# An antibody Fv against an ATP synthase delta/epsilon domain

The starting design is an antibody Fv that sits across the strands of its target, an ATP synthase F1 complex delta/epsilon subunit N-terminal domain-containing protein from the Parcubacteria group. Every structure and binding effect described here is computed, not measured.

Target: MRLYIYKLDKTLYEGDADVVSLPAEDGEIAVLPHHAPIVTSLKKGTISVKNDSDKKVFSIESGFAEINQEQTILLVK

Starting design: VH: EVQLVQSGAEVKKPGSSVKVSCKASGYTYTLSLTLWVRQAPGQGLEWIGEITDSGSYTKYNQKFKDRATLTVDKSTSTAYMELSSLRSEDTAVYYCARVGLRPGKPPREVWGQGTLVTVSS VL: DIQMTQSPSSVSASVGDRVTITCKASQSIDDDLAWYQQKPGKSPKLLIYKSSNRQSGVPSRFSDSGSGTDFTLTISSLQPEDFATYFCQQKYSDPLTFGGGTKVEIK

Computed backbone of the complex, before any changes:
């Protein structure tokens, strides 16, 4: 899936991802390619991005996720 | 390029409400966040809150959460900030600012021209 | 809330002078700081974000430094059009907070 992680004034990630783990308000969720459309708030925690053998992690204070079948957009603080 | 045009100046009495609009024009395909900030005469800037262009996410400065309401009208690309139970210390210029997200580009921040709200008896 | 303490509150300087404005956060905000310029009767204009990232169209005489709690904005050679009030803002956590402002007056 295509993944974008933004802060208000910076891009943290732009690229493909196999799996993204998010600290959603209702608990940790895993986002896979072609995930059903969802919009959710993110709480303080860690975003984990896995792409092939590469793994990246991002610590956040709060955020917002917009997920659809074409892309995942995260806006975080 | 996105431009933000705010509603005109207003004069209000204490205890009433005001609703300021912020219309985005020059719209292209984007996800955006609208922030509301105010500035009292001769003073600094104070963040009121923020809302996504879909209205699905809002966040308020705790100072304002009981009196401020942020909404959007997606069909007109217009964001609104309503402040109730007005007091004289609410006299300020109210700004909207928009952070636009575009794939492959850094976020871009644009400000409206400001709306003067005067609260006097 | 993260308090942003900005100094000086005002400065008078001549064209060509180097002007330095400081901003201190009450706790670490990493590099999540922005600088704004505001001219009388106008809305704020973003100058610098995420430390050292100049917004398009902002002259190179504007620069900043710092991380954690202590940040500076430097105008390396003050120009007549730089008369304005300058604000810092932390973008690290809610509520987003601004410094009190520094009025730059040109002699």
């Amino acid at each position: 899936m295509r993944l974008y992680i933004y802060k208000l004034d910076k891009t943290l990630y732009e690229g493909d991802a196999d799996v993204v783990s998010l600290p959603a308000e209702d608990g940790e969720i895993a986002v896979l390619p072609h995930h059903a459309p969802i919009v959710t708030s993110l709480k303080k925690g860690t975003i984990s991005v896995k792409n092939d053998s590469d793994k990246k992690v991002f610590s956040i204070e709060s955020g917002f996720a917009e997920i659809n079948q074409e892309q995942t957009i995260l806006l975080v603080k | 390029e996105v431009q933000l045009v705010q509603s005109g100046a207003e004069v209000k009495k204490p205890g009433s409400s005001v609703k300021v609009s912020c219309k985005a024009s020059g719209y292209t395909y984007t996800l955006s966040l609208t922030l509301w900030v105010r500035q009292a005469p001769g003073q600094g800037l104070e963040w009121i809150g923020e809302i996504t262009d879909s209205g699905s996410y809002t966040k308020y400065n705790q100072k304002f959460k009981d009196r401020a309401t942020l909404t959007v009208d997606k069909s007109t690309s217009t964001a609104y900030m309503e402040l109730s139970s007005l007091r004289s210390e609410d006299t300020a210029v109210y700004y909207c600012a928009r952070v636009g997200l575009r794939p492959g580009k850094p976020p871009r921040e644009v400000w409206g021209q400001g709306t003067l709200v005067t609260v006097s008896s | 809330d993260i308090q942003m303490t900005q100094s000086p509150s005002s400065v008078s300087a001549s064209v060509g002078d180097r002007v330095t404005i400081t901003c201190k956060a009450s706790q670490s905000i990493d590099d999540d700081l922005a600088w704004y310029q505001q001219k009388p009767g106008k809305s704020p204009k973003l100058l610098i974000y995420k430390s050292s990232n100049r917004q398009s169209g902002v002259p190179s005489r504007f620069s900043d430094s710092g991380s954690g709690t202590d940040f500076t904005l430097t105008i390396s050679s003050l120009q007549p059009e730089d008369f304005a009030t300058y604000f810092c803002q932390q973008k690290y956590s809610d509520p987003l907070t601004f410094g009190g402002g520094t009025k730059v007056e040109i002699k």

Numbering is sequential along each chain. The heavy chain covers a largely hydrophobic surface formed by target Tyr4, Tyr6, Leu8, Phe64, Ile73 and Leu75. The light chain mostly meets charged target residues: Lys7, Asp9, Lys10, Glu61 and Lys77. Each variant is made from the baseline, the best design so far, and compared with it.

## 1. Heavy Val99→Leu

Heavy Val99, in CDR-H3, rests against target Leu8. Following Val99→Leu, the predicted complex is about equally stable. Leucine keeps that contact and light Leu96 also reaches target Leu8, apparently to little benefit. Valine stays.

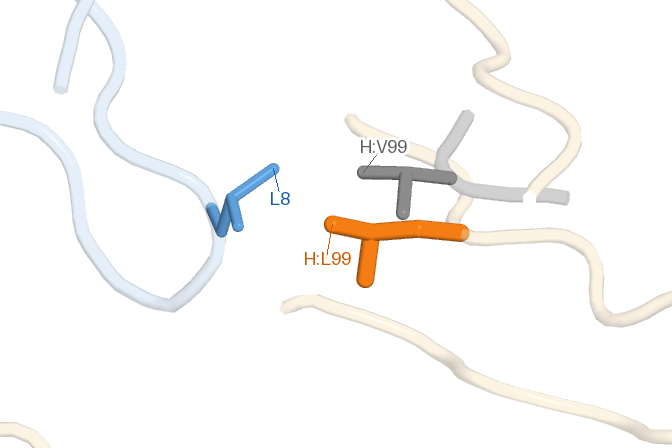
Heavy Val99→Leu beside target Leu8, with the old side chain gray, the new one orange and the target blue. The close-ups each come from a single predicted structure, whose polar contacts are dashed; the discussion ignores those that don't recur across predictions.

## 2. Heavy Tyr57→Leu

Heavy Tyr57, in CDR-H2, lies against target Phe64. All told, the Tyr57→Leu variant is predicted to bind more strongly, and it becomes the baseline. Leucine touches target Val39 and Thr40 as well as Phe64, which also gains heavy Leu33 and Glu50 as neighbors. The smaller side chain may let the binder settle more closely around this ring.

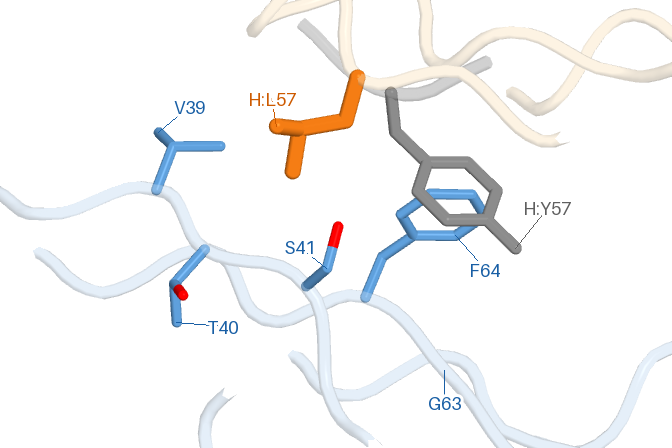
Heavy Tyr57→Leu with target Val39, Thr40 and Phe64.

## 3. Heavy Arg102→Gly

Heavy Arg102, in CDR-H3, only grazes target Tyr6. Arg102→Gly is worth a look, because it greatly impairs predicted binding. Glycine still grazes that tyrosine, but contacts vanish between heavy Leu101 and target Leu75, heavy Gly104 and target Glu14, and heavy Pro107 and target Leu8. With these neighbors, glycine may loosen or reshape the loop. Arginine stays.

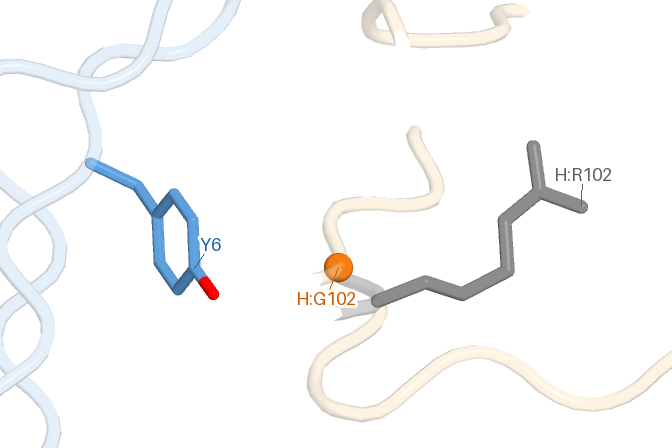
Heavy Arg102→Gly beside target Tyr6.

## 4. Light Tyr49→Asp

Light Tyr49, a framework residue, touches target Asp9. On the matter of Tyr49→Asp, modelled binding is essentially unaffected, and the baseline stands. The new aspartate puts a like charge against target Asp9, which loses its contact with light Lys91. These contacts do not explain the tolerance.

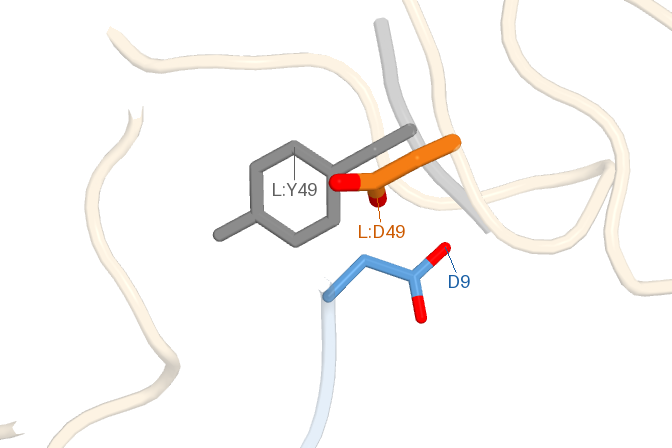
Light Tyr49→Asp beside target Asp9.

## 5. Heavy Gly104→Arg and Pro107→Asn, light Tyr92→Thr

In CDR-H3, heavy Gly104 makes a backbone hydrogen bond to target Glu14, and heavy Pro107 covers target Leu8, Asp9 and Lys10. Light Tyr92, in CDR-L3, hydrogen-bonds to target Glu61. The predicted effect of the three substitutions is unfavorable, so none is kept.

Arginine adds a salt bridge to target Glu14 but approaches the positive target Arg2. Asparagine trades some packing for hydrogen bonds to the target backbone, and threonine loses the tyrosine's hydrogen bond. The new polar contacts seem not to repay the losses.

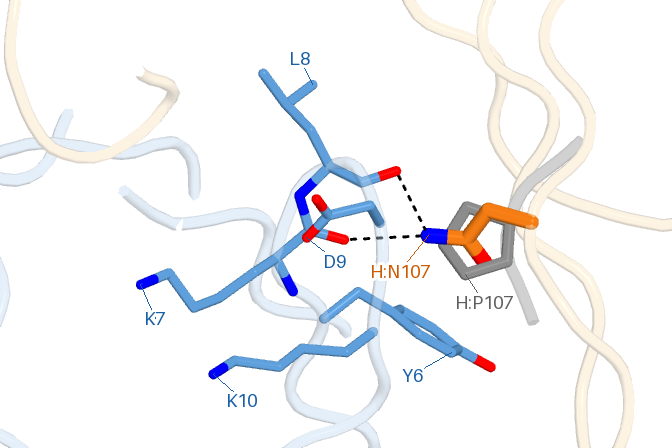
Heavy Pro107→Asn with target Lys7, Leu8, Asp9 and Lys10.

## 6. Light Tyr92→Asn

Light Tyr92 leans on target Glu61 as well as hydrogen-bonding to it. Following Tyr92→Asn alone, the modelled complex is less stable. Asparagine hardly reaches the glutamate, and light Ser93 loses its contact there too. Like threonine, it is probably too short to replace tyrosine, which stays.

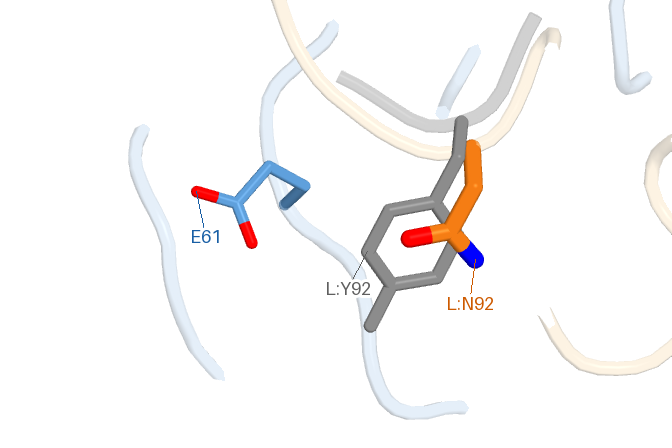
Light Tyr92→Asn beside target Glu61.

## 7. Heavy Gly55→Ile, Leu57→Gln and Leu101→Met

In CDR-H2, heavy Gly55 has no steady partner, while heavy Leu57 covers target Val39, Thr40 and Phe64. Heavy Leu101, in CDR-H3, touches target Tyr6 and Leu75. All told, this variant is expected to bind far more weakly, and it is set aside.

Isoleucine reaches target Val39 and Phe64, methionine keeps its predecessor's partners, and glutamine exchanges packing for a hydrogen bond to target Ser41. Heavy Leu33 and Glu50 leave target Phe64. Disturbed packing around that ring is a plausible cause, though no single substitution can be blamed.

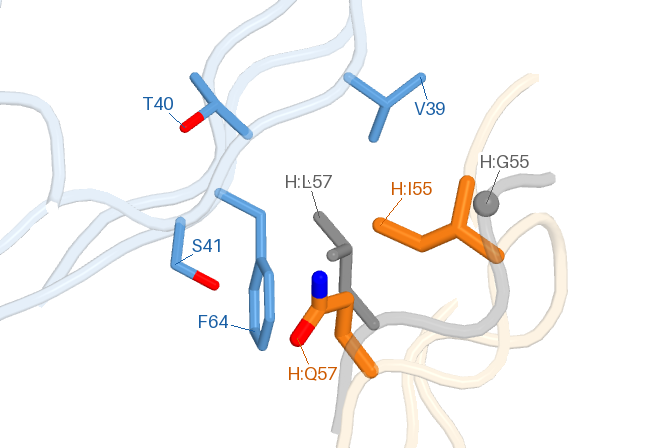
Heavy Leu57→Gln and Gly55→Ile with target Val39, Thr40, Ser41 and Phe64.

## 8. Heavy Thr30→Leu

Heavy Thr30, in CDR-H1, just brushes target Gln71 and Ile73. Thr30→Leu deserves attention, because it improves predicted binding. Leucine settles against target Tyr4 and Tyr6, probably burying aromatic surface that the small, polar threonine leaves exposed. It joins the baseline.

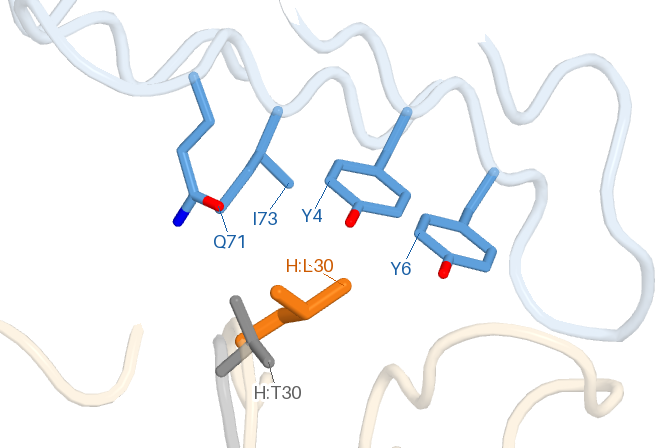
Heavy Thr30→Leu with target Tyr4, Tyr6, Gln71 and Ile73.

## 9. Heavy Leu30→Ile, Leu31→Val and Leu57→Tyr

Heavy Leu30 touches target Tyr4 and Tyr6, heavy Leu31 meets target Glu66 and Ile73, and heavy Leu57 covers target Val39, Thr40 and Phe64. With all three replaced, computed binding suffers, so the leucines stay. Isoleucine contacts target Tyr4 and Ile73, valine keeps only Ile73, and tyrosine only Phe64. Heavy Ser54 also loses a hydrogen bond to target Glu66. Thinner contact at several sites may add up.

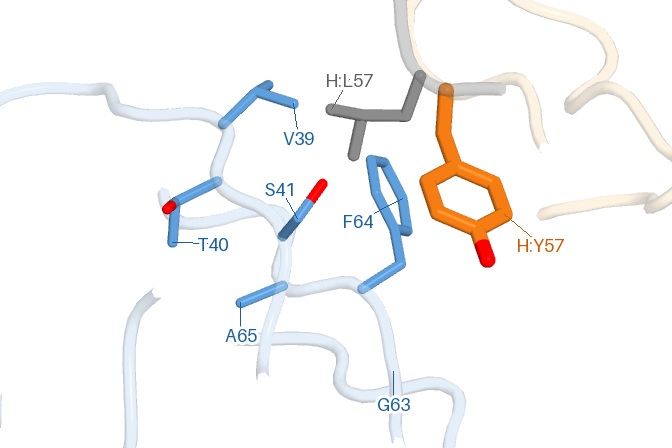
Heavy Leu57→Tyr with target Val39, Thr40 and Phe64.

## 10. Heavy Pro103→Ile and Pro107→Ile, light Asp94→Tyr

Heavy Pro103 rests on target Tyr4, and heavy Pro107 on target Tyr6, Leu8, Asp9 and Lys10. Light Asp94, in CDR-L3, forms a salt bridge with target Lys77. The predicted effect of replacing them is strongly unfavorable, and the baseline holds. The variant cannot be placed reliably on the target, so its contacts are unknown. Losing two loop-stiffening prolines, a charge pair, or both could be responsible.

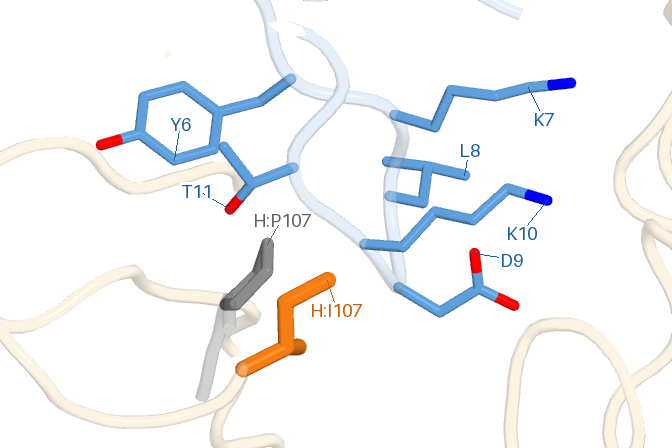
Heavy Pro107→Ile, laid onto the baseline's pose, with target Tyr6 through Thr11.

## 11. Heavy Leu57→Tyr, Leu101→Phe and Arg102→Gly

Heavy Leu57 covers target Val39, Thr40 and Phe64, and heavy Leu101 touches target Tyr6 and Leu75. In this baseline, heavy Arg102 makes a backbone hydrogen bond to target Tyr6. Following the three substitutions, the predicted complex is more stable, and all are carried forward.

Phenylalanine spans target Tyr6, Leu8 and Leu75, while tyrosine keeps only target Phe64 and glycine makes glancing contacts. Earlier single substitutions favor leucine at heavy 57 and arginine at heavy 102, so context matters. Perhaps glycine's flexibility helps seat the larger ring next door, but no variant isolates the phenylalanine.

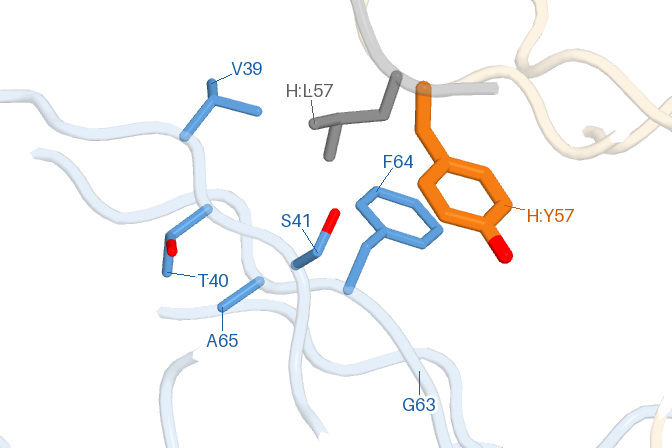
Heavy Leu57→Tyr with target Val39, Thr40 and Phe64.

## 12. Heavy Pro107→Lys

Heavy Pro107 lies over target Leu8, Asp9 and Lys10. All told, the Pro107→Lys variant is predicted to bind much as before, and proline stays. The new lysine and light Lys91 both form salt bridges with target Asp9, but packing shrinks and heavy Gly104 loses its bond to target Glu14. Gains and losses may cancel.

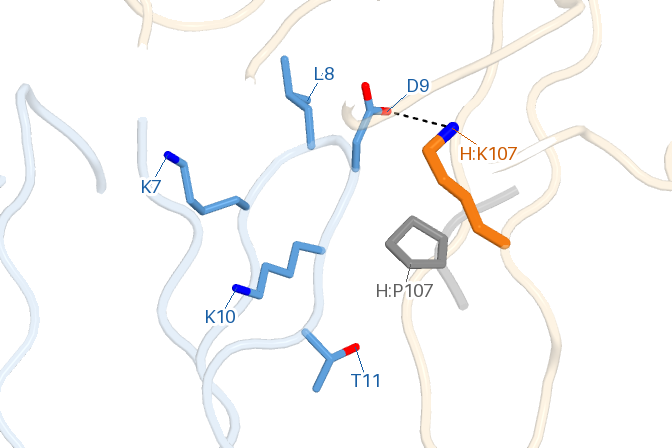
Heavy Pro107→Lys with target Leu8, Asp9 and Lys10.

## 13. Heavy Leu33→Ile, Ser54→Ala and Tyr57→Glu

Heavy Leu33, in CDR-H1, contacts target Leu75. In CDR-H2, heavy Ser54 skims target Glu66 and heavy Tyr57 meets target Phe64. This combination is instructive, because it impairs modelled binding, and it is dropped.

Isoleucine adds target Phe64, alanine has no steady partner, and glutamate covers target Val39, Thr40 and Phe64 while hydrogen-bonding to target Ser41. Burying a charge on this largely nonpolar patch may cost more than the added contacts return.

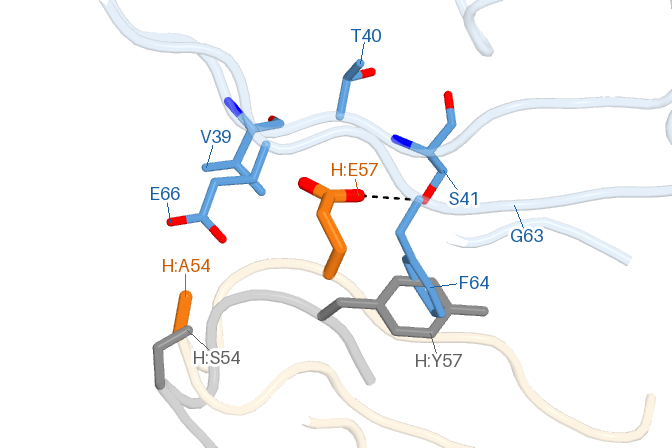
Heavy Tyr57→Glu and Ser54→Ala with target Val39, Ser41, Phe64 and Glu66.

## 14. Heavy Thr52→Leu

Heavy Thr52, in CDR-H2, sits against target Phe64. As for Thr52→Leu, predicted binding is about unchanged, so threonine stays. Leucine finds no new partner and heavy Ser56 loses target Val39, suggesting little use for extra bulk here.

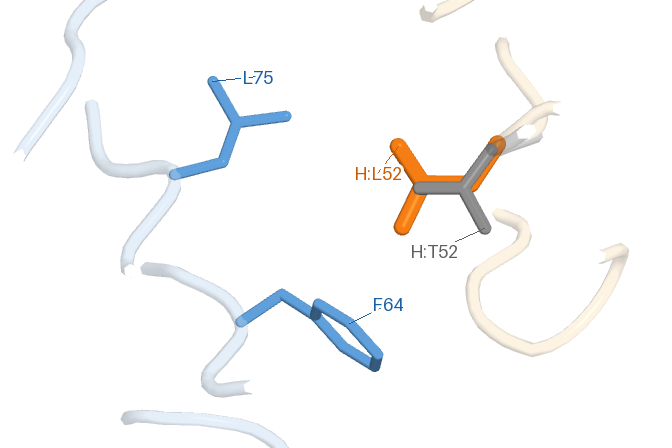
Heavy Thr52→Leu with target Phe64 and Leu75.

## 15. Light Ser93→Tyr

Light Ser93, in CDR-L3, scarcely reaches target Glu61. The computed effect of Ser93→Tyr on binding is essentially null, and serine stays. Tyrosine lies against the glutamate, but light Tyr92 loses its hydrogen bond there, possibly an even trade.

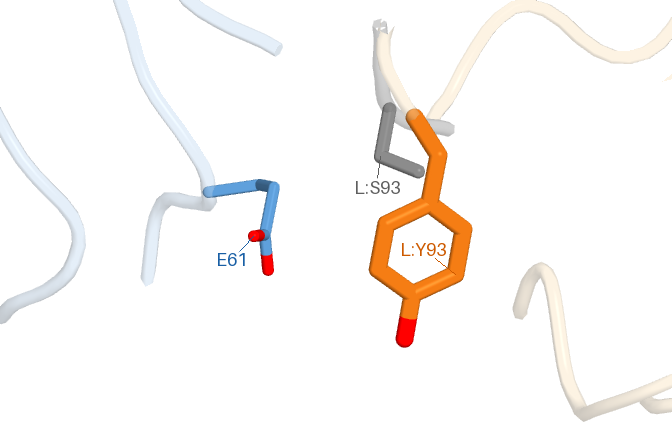
Light Ser93→Tyr beside target Glu61.

## The best design and what the target wants

Variant 11 is the best overall and is predicted to bind far better than the start. It differs by heavy Thr30→Leu, Leu101→Phe and Arg102→Gly.

Final design: VH: EVQLVQSGAEVKKPGSSVKVSCKASGYTYLLSLTLWVRQAPGQGLEWIGEITDSGSYTKYNQKFKDRATLTVDKSTSTAYMELSSLRSEDTAVYYCARVGFGPGKPPREVWGQGTLVTVSS VL: DIQMTQSPSSVSASVGDRVTITCKASQSIDDDLAWYQQKPGKSPKLLIYKSSNRQSGVPSRFSDSGSGTDFTLTISSLQPEDFATYFCQQKYSDPLTFGGGTKVEIK

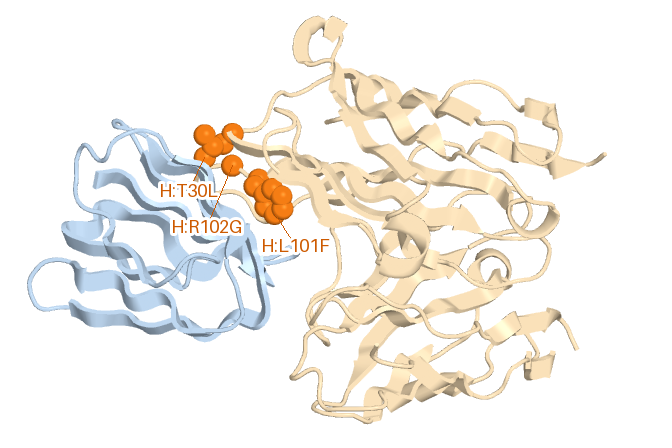
The final complex, with the target pale blue, the binder pale orange and side chains that differ from the start as orange spheres.

The predictions favor hydrophobic cover for the target's strands: heavy Leu30 on target Tyr4 and Ile73, heavy Leu31 and Leu33 around target Leu75, and heavy Phe101 across target Tyr6, Leu8 and Leu75. The phenylalanine is supported only in combination with heavy Gly102 and Tyr57. At heavy 57, facing target Phe64, leucine wins the direct comparison and tyrosine serves in the best design, whereas glutamine and glutamate appear only in combinations predicted to bind more weakly.

Around the charged rim, the predictions favor keeping the long light Tyr92 against target Glu61. The best design also retains acidic partners for the lysines, with light Asp32 at target Lys7, and light Asp94 and heavy Glu50 at target Lys77. The predictions argue against shortening light 92, placing glycine at heavy 102 on its own, or replacing heavy Pro103, heavy Pro107 and light Asp94 together. No variant that trades packing for new polar contacts improves predicted binding.